Nanobody design against thiamine biosynthesis protein ThiS

Target sequence: MKLTINGQNMTFSNRIIHVDQLLKELDLKVKTVVVELNRHILTREDHDEAVLKDGDSLEIVHFVGGG

Starting nanobody (VHH): QVQLQESGGGLVQAGGSLRLSCAASGTIVSTSTTGWYRQAPGKEREFVATIFTSGGKIYADSVKGRFTISRDNAKNTVYLQMNSLKPEDTAVYYCAVVQFSGGFKDYWGQGTQVTVSS

Backbone model:
């Protein structure tokens, strides 16, 4: 499954289905992040229901300054 | 090299308005997620607003309805319009570009002071 994350193309296993699974793969679980999936800003509650498809575009930001 | 320069800060009376500017070089604001953060004396840096490359915007609850983030792609500049300012908005305001390449990599400006007097 090919995704664009913050403008960078990345490839993931097709076993990843939902946004929360992707965040775990990126080591970004349940931390203070905000995700935009295909121009839709997700609530934290949406992460385990939002479905990823090949060619999807994501933008991920820190909700609190991390560095 | 990514460089960010904030401007537009200053001293203003409560209820007043300021417009902050973040001029970027070494990156393109239309293809970068850009945000504003602030840090008051003795407090941790906090999120204020973000504009995504899509044009989608998010705001901290404390500024929602009063602050507006925008960008001018021709000038490679991101703005923060701050209306109905309160003494609690007093802080150094930082512009940041958030990148993800195997991890978060943030670029920060030097900050601009905003002081809201009662």
């Amino acid at each position: 499954m090919k995704l664009t994350i913050n403008g960078q193309n990345m490839t993931f296993s097709n076993r990843i289905i939902h946004v929360d699974q992707l965040l775990k793969e990126l080591d970004l679980k349940v931390k203070t992040v905000v995700v935009e999936l295909n121009r839709h800003i997700l609530t934290r509650e949406d992460h385990d229901e939002a479905v990823l498809k090949d060619g999807d575009s994501l933008e991920i930001v820190h909700f609190v300054g991390g560095g | 090299q990514v460089q960010l320069q904030e401007s537009g800060g200053g001293l203003v009376q409560a209820g007043g308005s300021l417009r902050l500017s973040c001029a970027a070089s070494g990156t393109i604001v239309s293809t970068s997620t850009t945000g504003w953060y602030r840090q008051a004396p003795g407090k941790e840096r906090e999120f204020v607003a973000t504009i995504f490359t899509s044009g989608g915007k998010i705001y901290a609850d404390s500024v929602k309805g009063r602050f507006t983030i925008s960008r001018d792609n021709a000038k490679n500049t991101v703005y923060l319009q701050m209306n109905s300012l309160k003494p609690e908005d007093t802080a150094v305001y930082y512009c940041a570009v958030v990148q993800f390449s195997g991890g978060f990599k943030d670029y920060w400006g030097q900050g601009t002071q905003v002081t809201v007097s009662s």

Residues are numbered sequentially along each chain, not by an antibody scheme. The starting nanobody covers a target strand running from Glu59 to His62 and the tail beyond it. CDR2 lies by the target's Val34, Glu36, Arg39 and Ile41, while CDR3 reaches its Ile5, Asn6, Gln8, Leu26 and Leu28. All structures and outcomes here are computed, not measured, with each change judged from a model's prediction of the interface. Each variant is compared with the parent, the best design up to that point.

1. Thr50→Leu/Phe100→Glu is predicted to impair binding and is set aside. In the parent, CDR2's Thr50 only grazes the target's Val61, while CDR3's Phe100 rests against its Ile5, Asn6, Leu26 and Leu28. The variant cannot be placed reliably. A carboxylate in that largely nonpolar patch is a plausible cause, but the two changes are not separated.

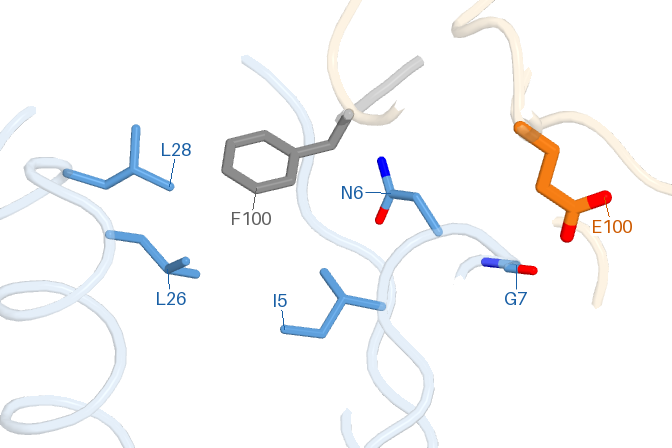
Phe100→Glu laid onto the parent's pose near Ile5, Asn6, Leu26 and Leu28, with the old side chain gray, the new one orange and target residues blue. Dashes in these pictures mark polar contacts in a single prediction; a bond that most other predictions lack is treated as absent in the text.

2. Thr53→Glu/Ile58→Tyr, both in CDR2, leaves predicted affinity about level, so the parent stays. Thr53 hydrogen-bonds to the target's Glu59 through backbone and side chain, whereas glutamate brings a like charge close to it. Tyr58 keeps the isoleucine's contacts with the target's Val34 and Ile41 and adds Phe63. A loss and a gain may be cancelling.

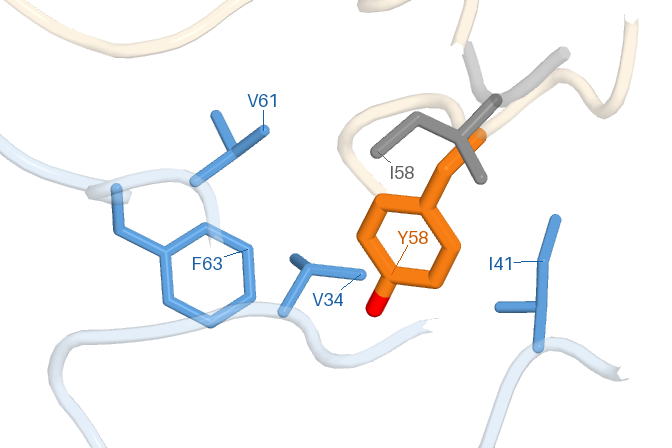
Ile58→Tyr with the target's Val34, Ile41, Val61 and Phe63.

3. Phe52→His is a poorer predicted binder and is dropped. This CDR2 phenylalanine lies against the target's Glu36, Ile41, Glu59 and Val61, and with histidine the model finds no dependable pose. The smaller, more polar ring probably covers the isoleucine and valine less well.

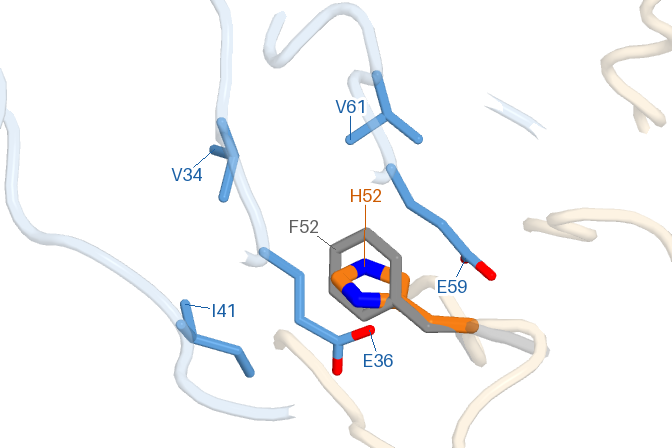
Phe52→His laid onto the parent's pose among the target's Val34, Glu36, Ile41, Glu59 and Val61.

4. Ser101→Gln, in CDR3, makes no real difference to the prediction and is not kept. Serine hydrogen-bonds to the target's Gln8, and the glutamine does so through its backbone instead. The particular side chain seems to matter little.

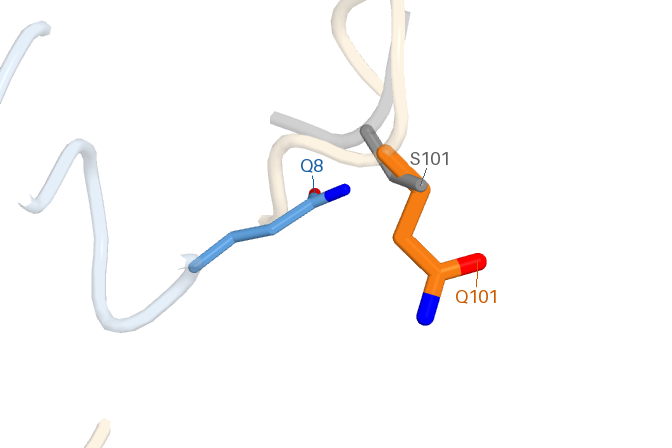
Ser101→Gln beside the target's Gln8.

5. With Ser54→Leu, predicted affinity is lower, and the serine stays. From CDR2 it hydrogen-bonds to the target's Glu36 and touches Arg39. The leucine variant has no trustworthy pose, perhaps because it sets a bulky nonpolar group between charged residues and cannot replace the hydrogen bond.

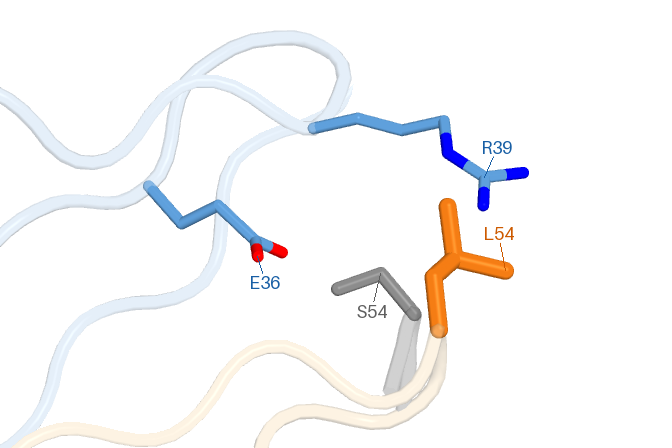
Ser54→Leu with the target's Glu36 and Arg39.

6. Gly56→Asn is predicted to improve binding and becomes the parent. The CDR2 glycine hardly reaches the target's Glu36. Asparagine hydrogen-bonds to Glu36 and to the backbone of the target's Arg39, and leans against Ile41. A short amide, able both to donate and to accept hydrogen bonds, appears well matched to polar groups that glycine leaves unused.

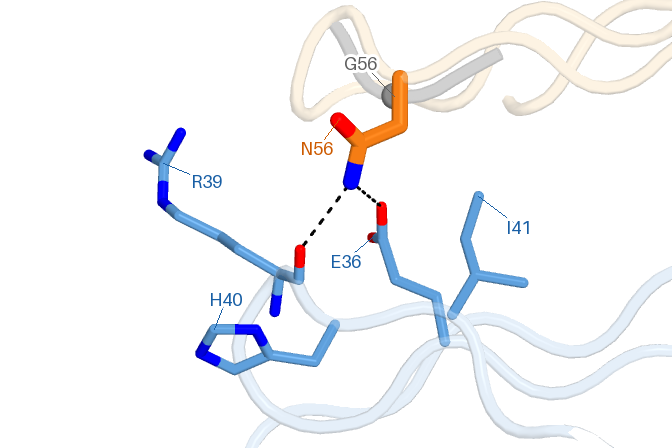
Gly56→Asn with the target's Glu36, Arg39, His40 and Ile41.

7. Thr50→Phe comes out even with the parent and is not adopted. Threonine now contacts the target's Val61, as does the phenylalanine, and the nanobody's framework Tyr37 picks up a contact with the target's Phe63. There seems to be room for a larger side chain here, but little reward.

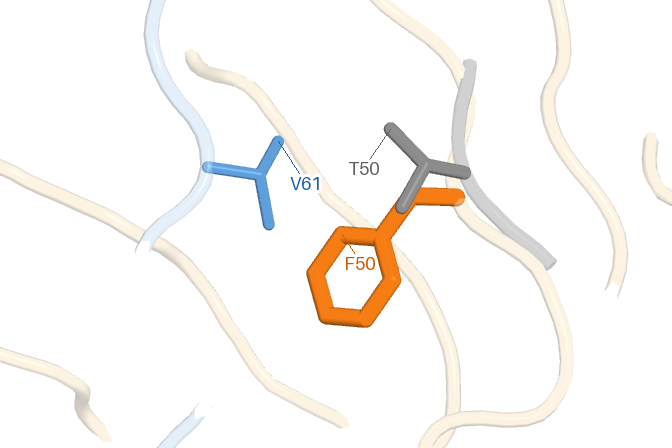
Thr50→Phe against the target's Val61.

8. Predicted binding is much the same with Phe100→Leu, and the parent stands. The ring touches the target's Ile5, Asn6, Met10 and Leu26, while leucine reaches only Ile5. The nanobody also loses Thr53's backbone hydrogen bond to Glu59 and Ile58's contact with Ile41. That these losses cost so little suggests that the full set of contacts is not needed.

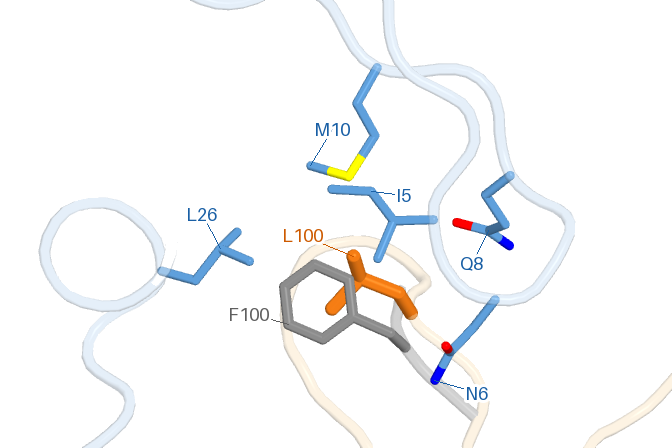
Phe100→Leu near the target's Ile5, Asn6, Gln8, Met10 and Leu26.

9. Phe52→Tyr comes out behind in the prediction and is discarded. Only a hydroxyl is added to the ring that lies among the target's Glu36, Ile41, Glu59 and Val61, yet the pose becomes uncertain. The site may lack the room, or a suitably placed partner, for that polar group.

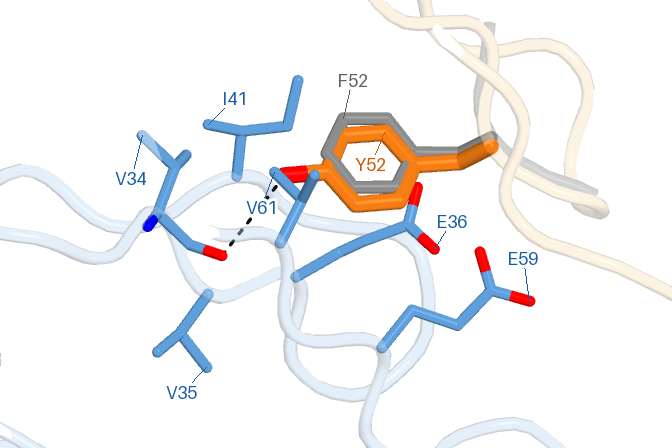
Phe52→Tyr with the target's Val34, Glu36, Ile41, Glu59 and Val61.

10. Phe52→Met/Ser54→Leu lowers predicted affinity and is not carried forward. It removes both the ring over the target's Ile41 and Val61 and the hydroxyl bonded to its Glu36, and no reliable pose emerges. Since Ser54→Leu is unfavorable alone, this says little about methionine itself.

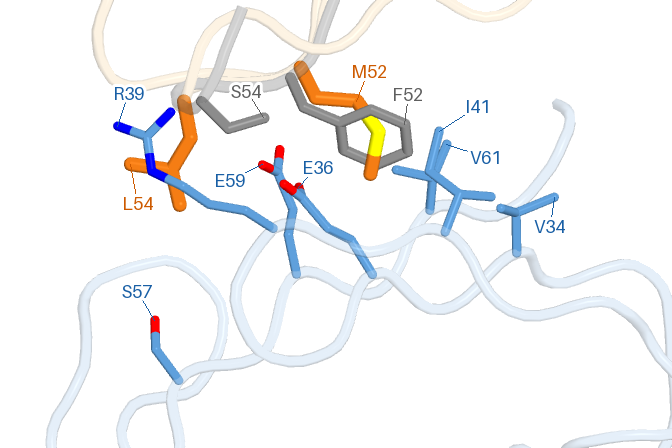
Phe52→Met/Ser54→Leu with the target's Glu36, Arg39, Ile41, Glu59 and Val61.

11. Ser101→Val neither helps nor harms predicted binding, so serine is retained. In this parent Ser101 has no consistent contact with the target, and valine merely brushes the target's Gln8. As with glutamine, the result fits a position at the edge of the interface.

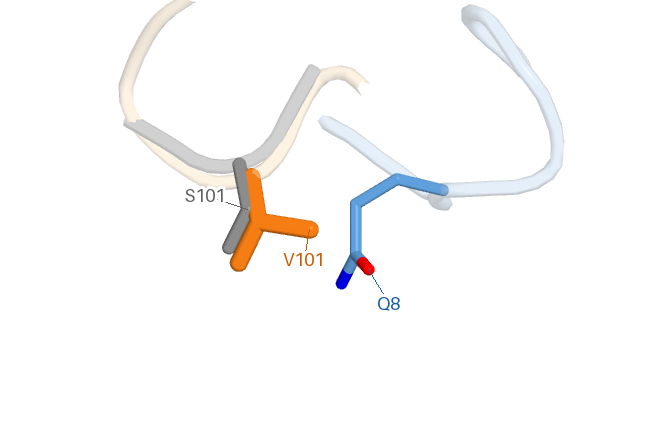
Ser101→Val beside the target's Gln8.

12. Phe52→Pro is a far poorer predicted binder and is rejected. The model no longer settles on a pose. Proline probably cannot span the target's Glu36, Ile41, Glu59 and Val61 as the phenyl ring does, and its constrained backbone may also distort CDR2.

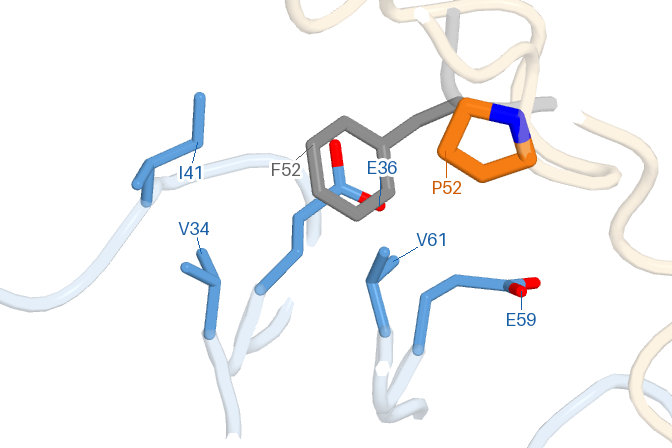
Phe52→Pro with the target's Val34, Glu36, Ile41, Glu59 and Val61.

13. Thr33→Ala, in CDR1, comes out ahead in the prediction and is the new parent. Threonine hydrogen-bonds to the target's Glu59 and touches Val61. Alanine gives up the Val61 contact, but sits against Glu59 and bonds to it through the backbone. The smaller residue may let the loop approach more comfortably, though the contacts alone do not explain the gain.

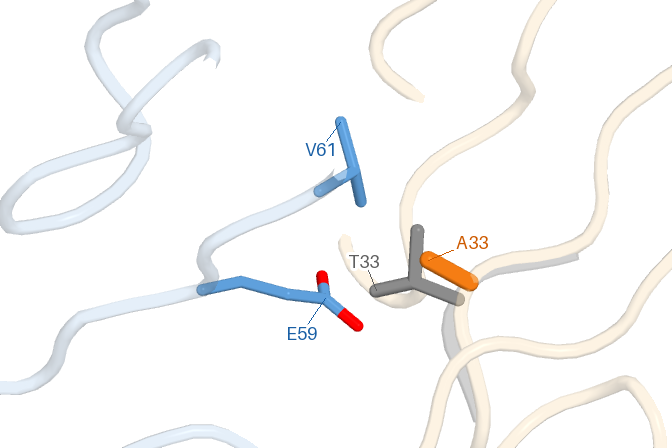
Thr33→Ala with the target's Glu59 and Val61.

14. Predicted affinity is far lower with Phe52→Lys, and the phenylalanine stays. The target's Glu36 and Glu59 might seem to invite a positive charge, but the variant has no credible pose. Together with the other replacements, this suggests that the position needs a flat nonpolar surface over the target's Ile41 and Val61, whatever the charges alongside.

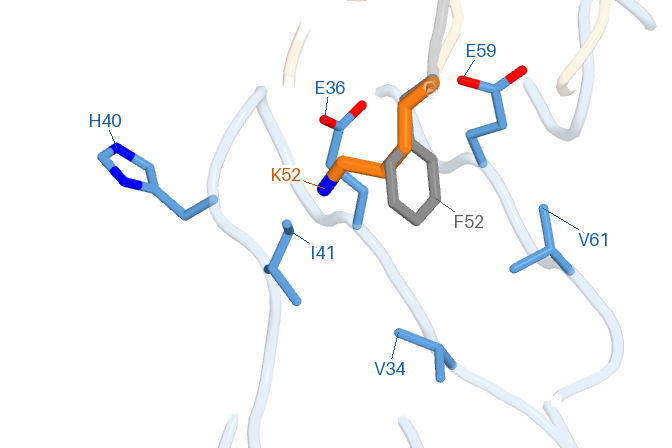
Phe52→Lys laid onto the parent's pose among the target's Val34, Glu36, Ile41, Glu59 and Val61.

15. Asn56→Tyr is predicted to impair binding severely and is not kept. Tyrosine still touches the target's Ile41, but loses the asparagine's hydrogen bonds to Glu36 and the Arg39 backbone. Nearby, the nanobody's Phe52 gains contact with Val34, and its Ile58 loses Ile41. Glycine also lacks those bonds, so the size of the drop may partly reflect the large ring crowding its neighbors.

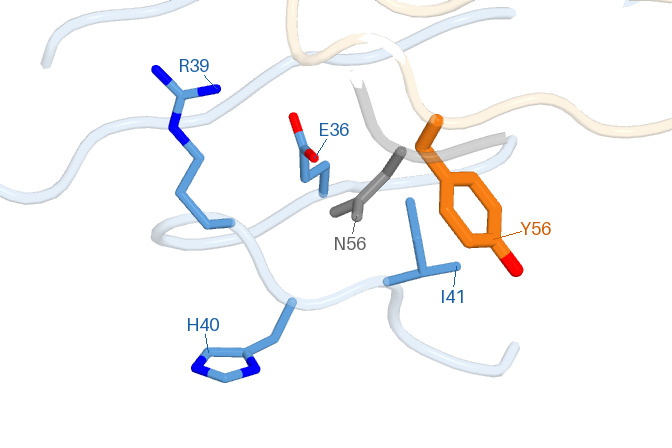
Asn56→Tyr with the target's Glu36, Arg39, His40 and Ile41.

16. Thr53→Ala/Phe100→Leu is about as good a predicted binder as the parent, which remains. Ala53 keeps only the backbone hydrogen bond to the target's Glu59, and Leu100 trades the target's Met10 for Ile5 while still touching Asn6 and Leu26. Elsewhere in the nanobody, Tyr37 gains a contact with His62, Val98 forms a backbone hydrogen bond to Asn6, and Ala33 no longer rests against Glu59. With leucine already neutral alone, the Thr53 hydroxyl looks dispensable.

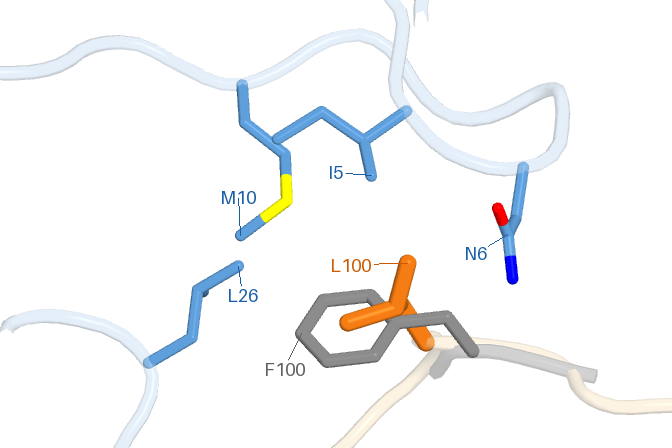
Phe100→Leu near the target's Ile5, Asn6, Met10 and Leu26.

17. Phe100→Tyr leaves the prediction essentially unchanged and is passed over. Tyrosine keeps the contacts with the target's Met10 and Leu26 but loses Asn6, while the nanobody's framework Arg45 comes against the target's Gly65. This position accepts the hydroxyl that position 52 does not, perhaps because it is less tightly enclosed.

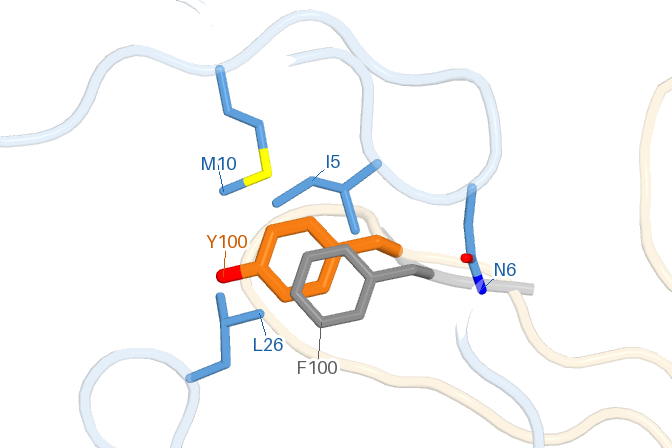
Phe100→Tyr near the target's Ile5, Asn6, Met10 and Leu26.

18. Ile58→Tyr/Asp106→Tyr is predicted to improve binding greatly and is adopted. Tyr58 again adds the target's Phe63 to Val34 and Ile41. In CDR3, Asp106 makes a hydrogen bond to the target's His62, whereas Tyr106 bonds to both its side chain and its backbone and lies against His62 and Gly66. The nanobody's framework Phe47 gains a backbone-to-backbone hydrogen bond with Phe63, its Phe52 reaches Val34, and its Phe100 reaches Gln8. The two rings plausibly steady the target's tail, but neither change is tested alone, so the credit belongs to the pair.

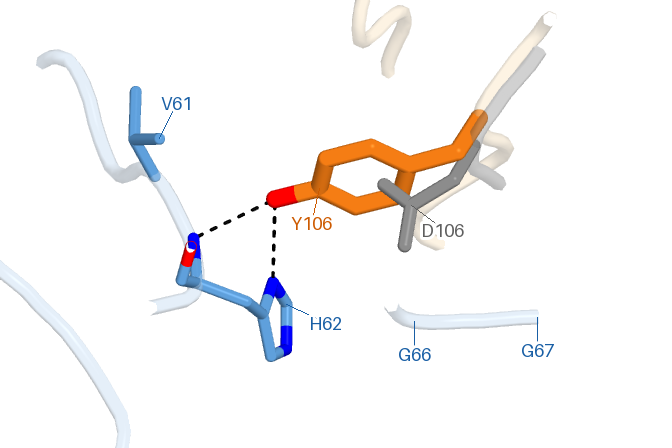
Asp106→Tyr with the target's Val61, His62, Gly66 and Gly67.

The best design carries Thr33→Ala/Gly56→Asn/Ile58→Tyr/Asp106→Tyr. It is a far better predicted binder than the start, and its interface is modelled with confidence.

Final sequence: QVQLQESGGGLVQAGGSLRLSCAASGTIVSTSATGWYRQAPGKEREFVATIFTSGNKYYADSVKGRFTISRDNAKNTVYLQMNSLKPEDTAVYYCAVVQFSGGFKYYWGQGTQVTVSS

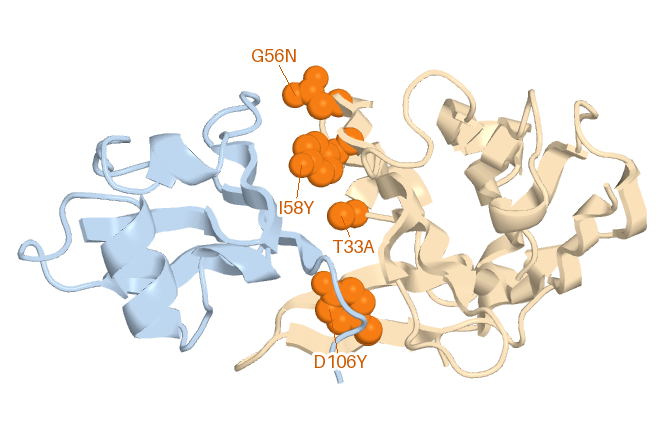
The final complex, with the target pale blue, the nanobody pale orange and the side chains that differ from the start as orange spheres.

The predictions favor a binder that covers the target's Val34, Ile41 and Val61 with nonpolar surface and meets the neighboring Glu36, Arg39 and Glu59 with short side chains and backbone hydrogen bonds. In the nanobody, that means phenylalanine at 52, serine at 54, asparagine at 56 and alanine at 33. They also favor tyrosines at 58 and 106 together, engaging the target's Phe63 and His62. The nanobody's Tyr37, Phe47, Phe104 and Trp108 contact the same strand and tail, but their importance is untested.

There is more freedom at nanobody positions 50, 53 and 101, and position 100 accepts phenylalanine, leucine or tyrosine. The predictions argue against replacing Phe52, even with tyrosine, and against bulky side chains such as leucine at 54 or tyrosine at 56. Glutamate at 100, beside the target's leucines, or at 53, beside its Glu59, is also suspect, although each appears only alongside another change.